Editing a nanobody against a Paenibacillaceae peptidase A2 domain-containing protein

Target sequence, possibly one domain of the full protein: MRIQIQNGLPIVSMTLKQDQKSIHLTNVLFDTGCAATVFDTDLLSRIGIQIDFMNGKAKRMYGIGGTSEICYEQIIPNLKIDTIQFTSFPIQLGSIQEPYGFDGILGIDFMLRAKLKADFESLQIFYSS

Starting nanobody sequence: QVQLVESGGGLVQAGGSLRLSCAASGIIFPFFLVAWYRQDPGKQRALVARINPLGKTNYDDSVKGRFTISRDNAKNTVHLQMNSLKPEDTAVYYCNAVRAEKNLNYWGQGTQVTVSS

The site on this peptidase A2 domain-containing protein included a hydrophobic patch around Leu9 and Leu29, a strand from Arg60 to Gly66, and a loop carrying Tyr100 and Phe102. The target's Asp31 and Glu98 formed salt bridges with the binder's Arg99 and Arg50, respectively. Numbering is sequential along each chain and follows no antibody scheme. All structures and outcomes here were computed, not measured.

Trial 1 changed the binder's leucine 33 to valine, proline 53 to tyrosine and glutamate 101 to methionine. On the target, Leu33 had touched Ile64, Pro99 and Tyr100; Pro53 had met Asn7, Tyr100 and Phe102; and Glu101 had lain against Cys34 and Ile105, near Asp31. In a word, the prediction was worse, so the start remained the running best. Tyr53 added target Leu9 and Met101 found hydrophobic neighbors, but Val33 lost target Pro99, and binder Leu54 lost target Ile11 and Phe102. Those losses may have outweighed the gains.

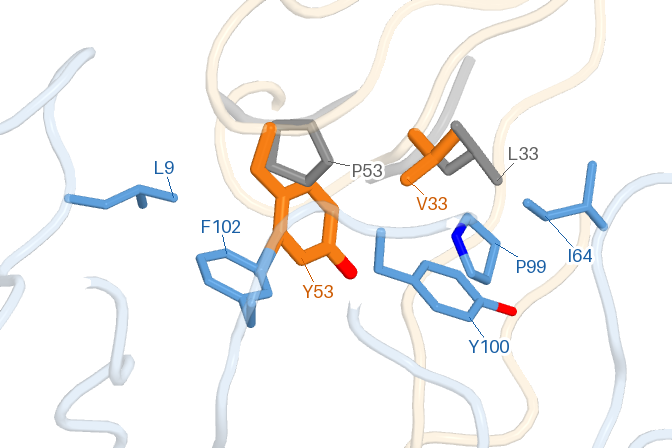
Proline 53 to tyrosine and leucine 33 to valine, with old side chains gray, new ones orange, and target Leu9, Ile64, Pro99, Tyr100 and Phe102 blue. These views use one predicted model apiece and draw its polar contacts as dashes; the description keeps to bonds found in a majority of the models.

Trial 2 changed leucine 33 to histidine and valine 98 to glutamate. Leu33 had rested between target Ile64 and Tyr100, and Val98 against target Tyr62 and Gly65. The variant was predicted to lower affinity sharply and was dropped. No reliable binding arrangement emerged, though polar groups plausibly suited these hydrophobic surfaces poorly.

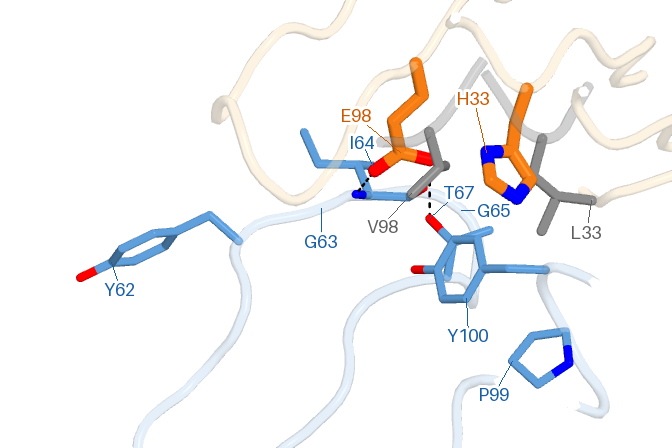
Valine 98 to glutamate and leucine 33 to histidine, with target Tyr62, Ile64, Gly65 and Tyr100.

Trial 3 changed phenylalanine 31, which touched target Leu9 and Leu29, to glutamine, and glycine 55, which grazed target Asn7, to phenylalanine. The pair was expected to weaken binding and was set aside. Phe55 leaned on target Asn7, but binder Pro53 lost its backbone hydrogen bond there, and Gln31 only brushed target Leu9 and Asp31. Uncovering the leucine patch may have contributed.

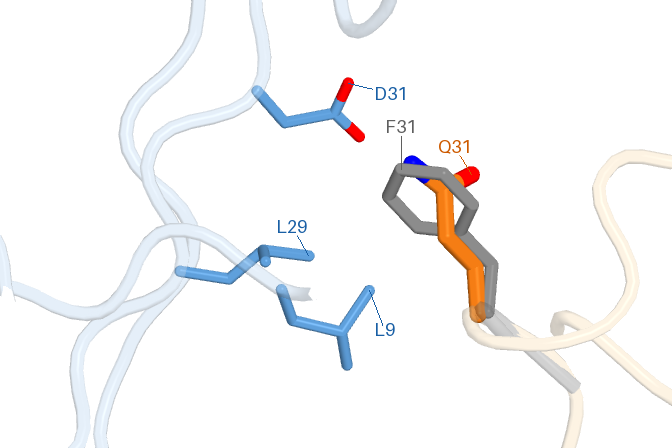
Phenylalanine 31 to glutamine, with target Leu9, Leu29 and Asp31.

Trial 4 changed phenylalanine 31, on that same patch, to isoleucine, and leucine 54 to tryptophan. Leu54 had nestled among target Ile11, Asn27, Gly101 and Phe102, its backbone bonded to Asn7. The computed effect was strongly unfavorable, and neither edit was kept. The complex was too uncertain to read, but tryptophan may have been too bulky.

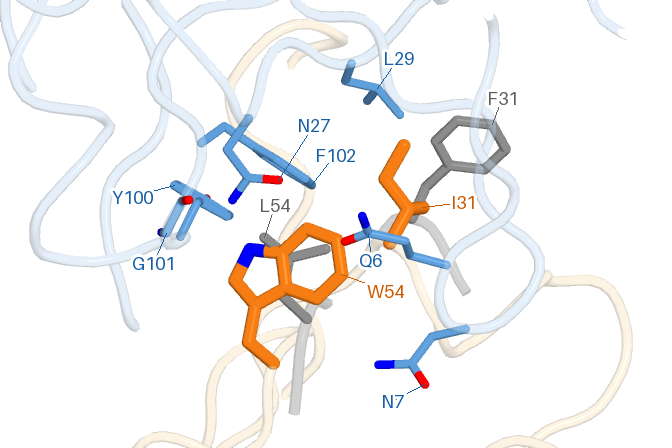
Leucine 54 to tryptophan and phenylalanine 31 to isoleucine, with target Asn7, Asn27, Leu29 and Phe102.

Trial 5 changed the same leucine 54 to lysine, and lysine 102, hydrogen-bonded to the target's Gly33 backbone, to glutamine. In short, the prediction was far worse, and the start stood. Gln102 preserved its bond, while Lys54 exchanged target Asn7 and Ile11 for hydrogen bonds to Gln6 and Asn27. These probably failed to repay the cost of placing a charge in a partly hydrophobic niche.

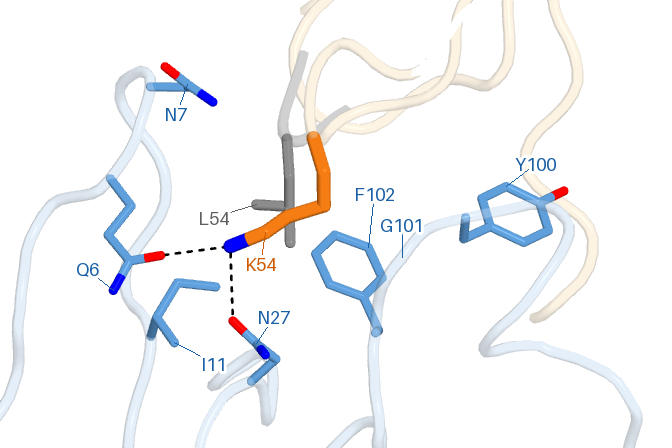
Leucine 54 to lysine, with target Gln6, Asn7, Ile11, Asn27 and Phe102.

Trial 6 changed only asparagine 52 to phenylalanine. Asn52 had touched target Tyr100 and hydrogen-bonded to its backbone. This variant was modelled as greatly lowering affinity and was discarded. It could not be placed reliably, perhaps because a ring had no room against the target loop.

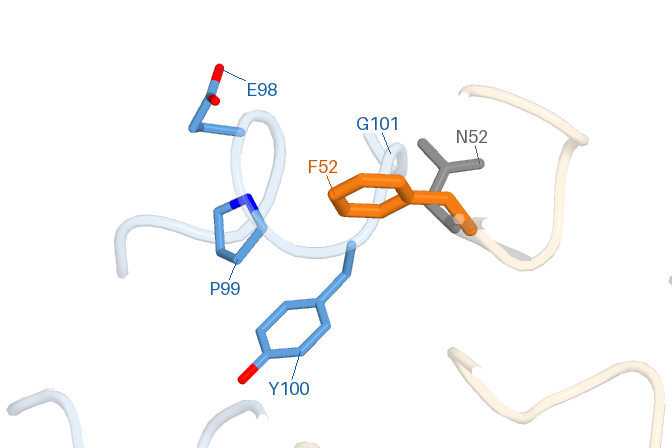
Asparagine 52 to phenylalanine, with target Glu98 through Gly101.

Trial 7 changed phenylalanine 31 to tyrosine at the target's leucine patch, and leucine 33 to phenylalanine beside target Ile64 and Tyr100. Binding was expected to weaken greatly, and the pair was dropped. There were no trustworthy contacts to inspect. Crowding at position 33 was plausible, though neither edit was tested alone.

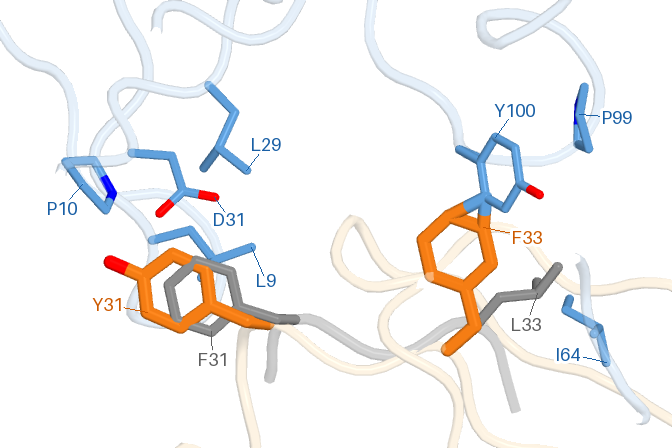
Phenylalanine 31 to tyrosine and leucine 33 to phenylalanine, with target Leu9, Leu29, Ile64 and Tyr100.

Trial 8 changed alanine 100, which touched target Met61, Tyr62 and Tyr100, to glycine. The predicted effect was about neutral, leaving the running best unchanged. Gly100 gave up side-chain packing but gained a backbone hydrogen bond with target Tyr62, possibly an even trade. Binder Asn52 also lost its hydrogen bond, suggesting that bond was dispensable.

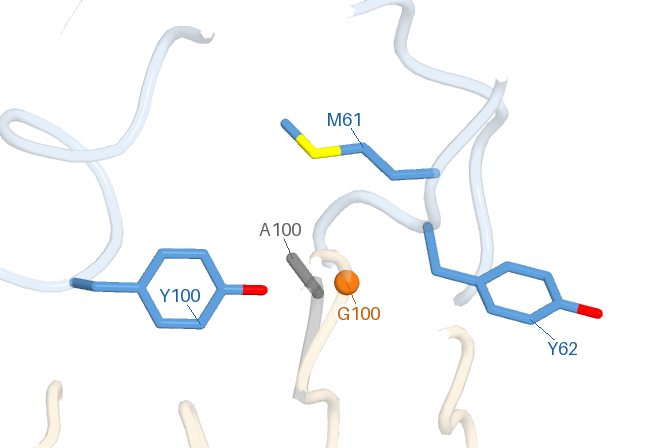
Alanine 100 to glycine, with target Met61, Tyr62 and Tyr100.

Trial 9 changed lysine 102, bonded to the target's Gly33 backbone, to proline. In a word, the prediction was better, and this became the running best. Pro102 only skimmed target Gly33, but binder Asn103 gained target Met61 and a hydrogen bond to the Arg60 backbone, while binder Glu101 no longer sat near target Asp31. Proline restricts the backbone and may have reshaped this loop, CDR3, easing repulsion between the acids.

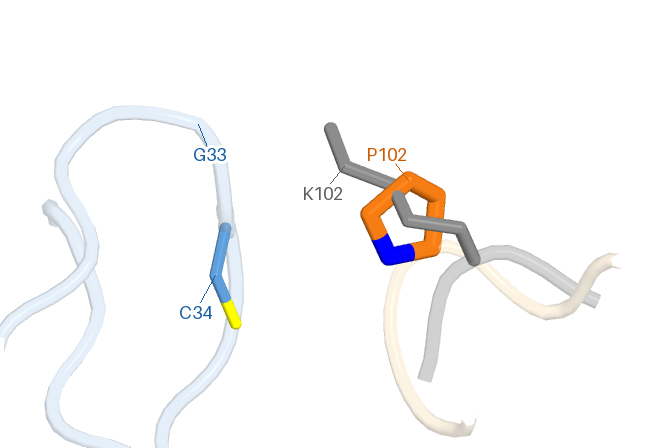
Lysine 102 to proline, with target Gly33 and Cys34.

Trial 10 changed phenylalanine 31 to tyrosine, asparagine 52 to threonine and asparagine 96 to aspartate. Phe31 had touched target Leu9, Leu29 and Asp31, and the asparagines had bonded to the target backbone at Tyr100 and Gly65, respectively. The variant was predicted to lower affinity and was not kept. Tyr31 and Asp96 preserved their contacts, while Thr52 lost the hydrogen bond and binder Leu54 lost target Gly101. A poorer fit at 52 or the new charge at 96 could have been responsible.

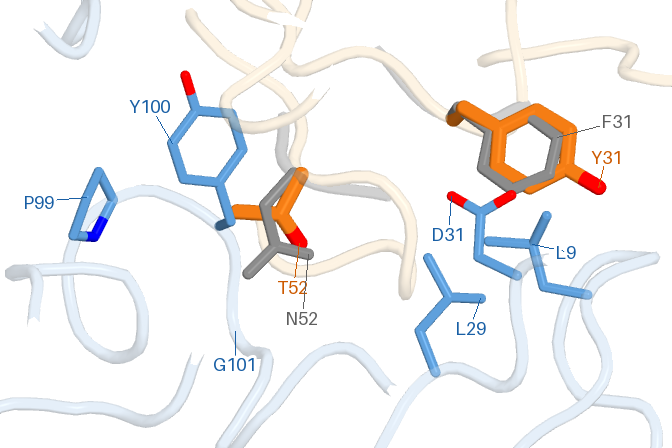
Phenylalanine 31 to tyrosine and asparagine 52 to threonine, with target Leu9, Leu29, Asp31 and Tyr100.

Trial 11 changed isoleucine 28 to aspartate, phenylalanine 31 to tyrosine and glutamate 101 to methionine. Ile28 had lacked a consistent partner, Phe31 had covered the leucine patch, and Glu101 had touched target Cys34. The edits were expected to improve binding, and all entered the running best. Asp28 made no lasting contact, Tyr31 kept both leucines, and Met101 reached target Cys34, Val38 and Ile105. Replacing an acid in this hydrophobic pocket seemed the likeliest benefit, although no variant isolated it.

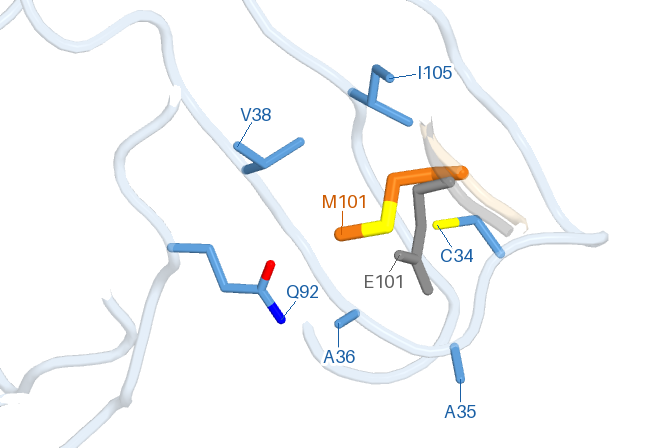
Glutamate 101 to methionine, with target Cys34, Val38, Gln92 and Ile105.

Trial 12 changed leucine 33 to tryptophan, valine 98 to isoleucine and arginine 99 to tryptophan. Leu33 and Val98 had both touched target Tyr100, and Arg99 had paired with target Asp31. The computed effect was strongly unfavorable, so the edits were discarded. No dependable complex was obtained; crowding and removal of the salt bridge were both possible causes.

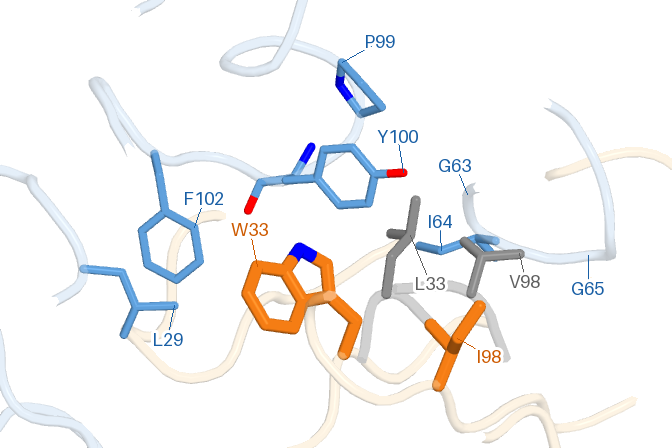
Leucine 33 to tryptophan and valine 98 to isoleucine, with target Ile64, Gly65, Pro99 and Tyr100.

Trial 13 changed asparagine 52, by then touching target Tyr100 without a hydrogen bond, to glycine. Put simply, the prediction was worse, and asparagine stayed. Gly52 scarcely reached target Pro99 and Tyr100, and binder Leu54 lost target Gly101. Together with the phenylalanine and threonine variants, this suggested that asparagine's size and shape mattered.

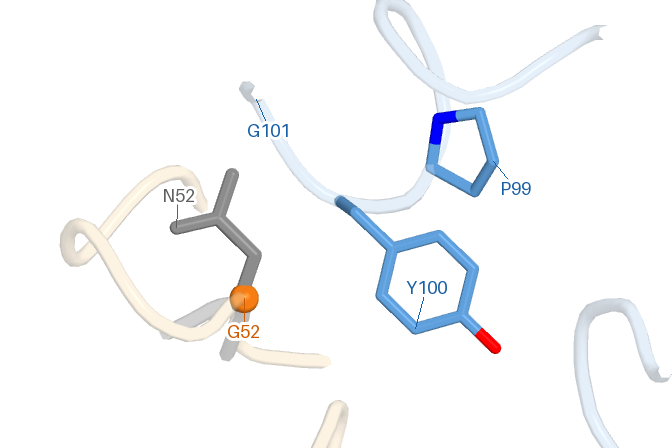
Asparagine 52 to glycine, with target Pro99, Tyr100 and Gly101.

Trial 14 changed proline 30 to arginine and alanine 100 to threonine. Pro30 had touched target Leu9, and Ala100 target Met61 and Tyr100. The variant was modelled as enhancing affinity and became the running best. Arg30 kept target Leu9 and hydrogen-bonded to the Gly8 backbone. Thr100 retained both neighbors but lost a backbone hydrogen bond to target Tyr100. Arginine's reach or threonine's added bulk may have helped.

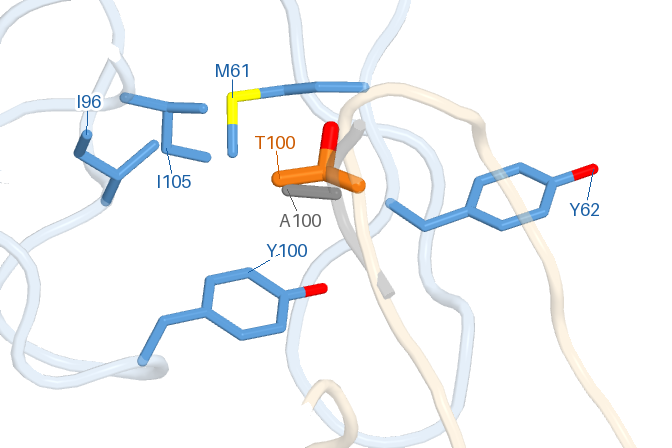
Alanine 100 to threonine, with target Met61, Tyr62 and Tyr100.

Trial 15 changed arginine 30 to asparagine and asparagine 103 to serine. Arg30 had bonded to the target backbone at Gly8, and Asn103 at Arg60 and Tyr62. The pair was expected to weaken binding and was dropped. Asn30 kept only target Leu9, while Ser103 held target Met61 and Tyr62 but lost Arg60. The shorter side chains probably could not span the same distances.

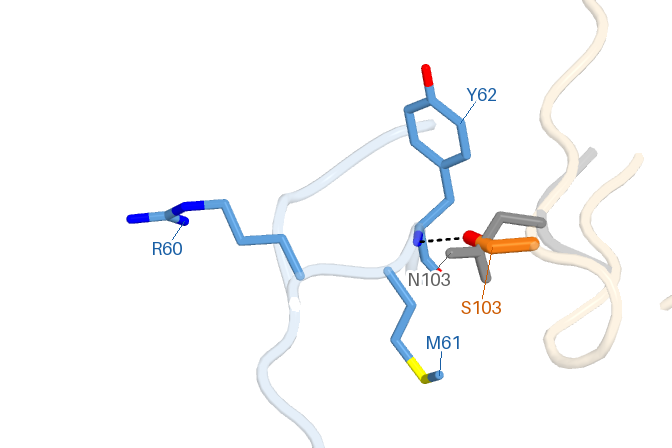
Asparagine 103 to serine, with target Arg60, Met61 and Tyr62.

The best design came from trial 14 and carried Asp28, Arg30, Tyr31, Thr100, Met101 and Pro102. It was predicted to bind far better than the start, with a confidently modelled interface.

Final sequence: QVQLVESGGGLVQAGGSLRLSCAASGIDFRYFLVAWYRQDPGKQRALVARINPLGKTNYDDSVKGRFTISRDNAKNTVHLQMNSLKPEDTAVYYCNAVRTMPNLNYWGQGTQVTVSS

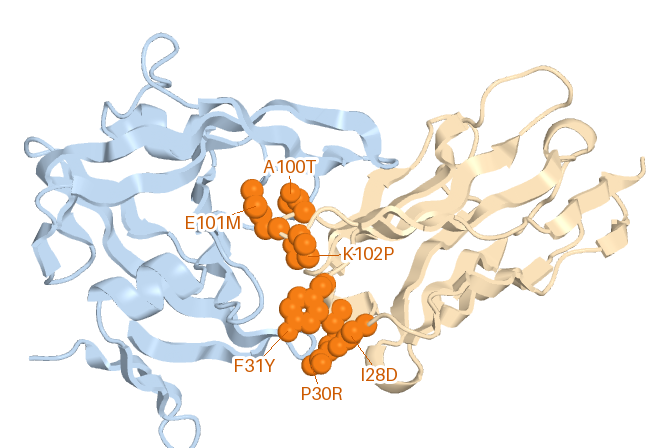
The final complex, with the target pale blue, the binder pale orange and side chains differing from the start as orange spheres.

The predictions favored a binder with closely fitted hydrophobic side chains: an aromatic ring at 31 over target Leu9 and Leu29, leucine at 33 against target Ile64 and Tyr100, leucine at 54 beside target Ile11 and Phe102, and methionine at 101 toward target Val38 and Ile105. They also favored asparagine at 52, a small residue such as threonine at 100, and proline at 102. Around these, the best model used binder Arg30 and Asn103 to bond to the target backbone and retained the salt bridges from Arg50 and Arg99.

The predictions argued against glycine or phenylalanine at 52. Less certainly, because the edits came in combinations, they also argued against replacing either leucine, putting glutamine at 31, adding acids at 96 or 98, and shortening the side chains at 30 and 103.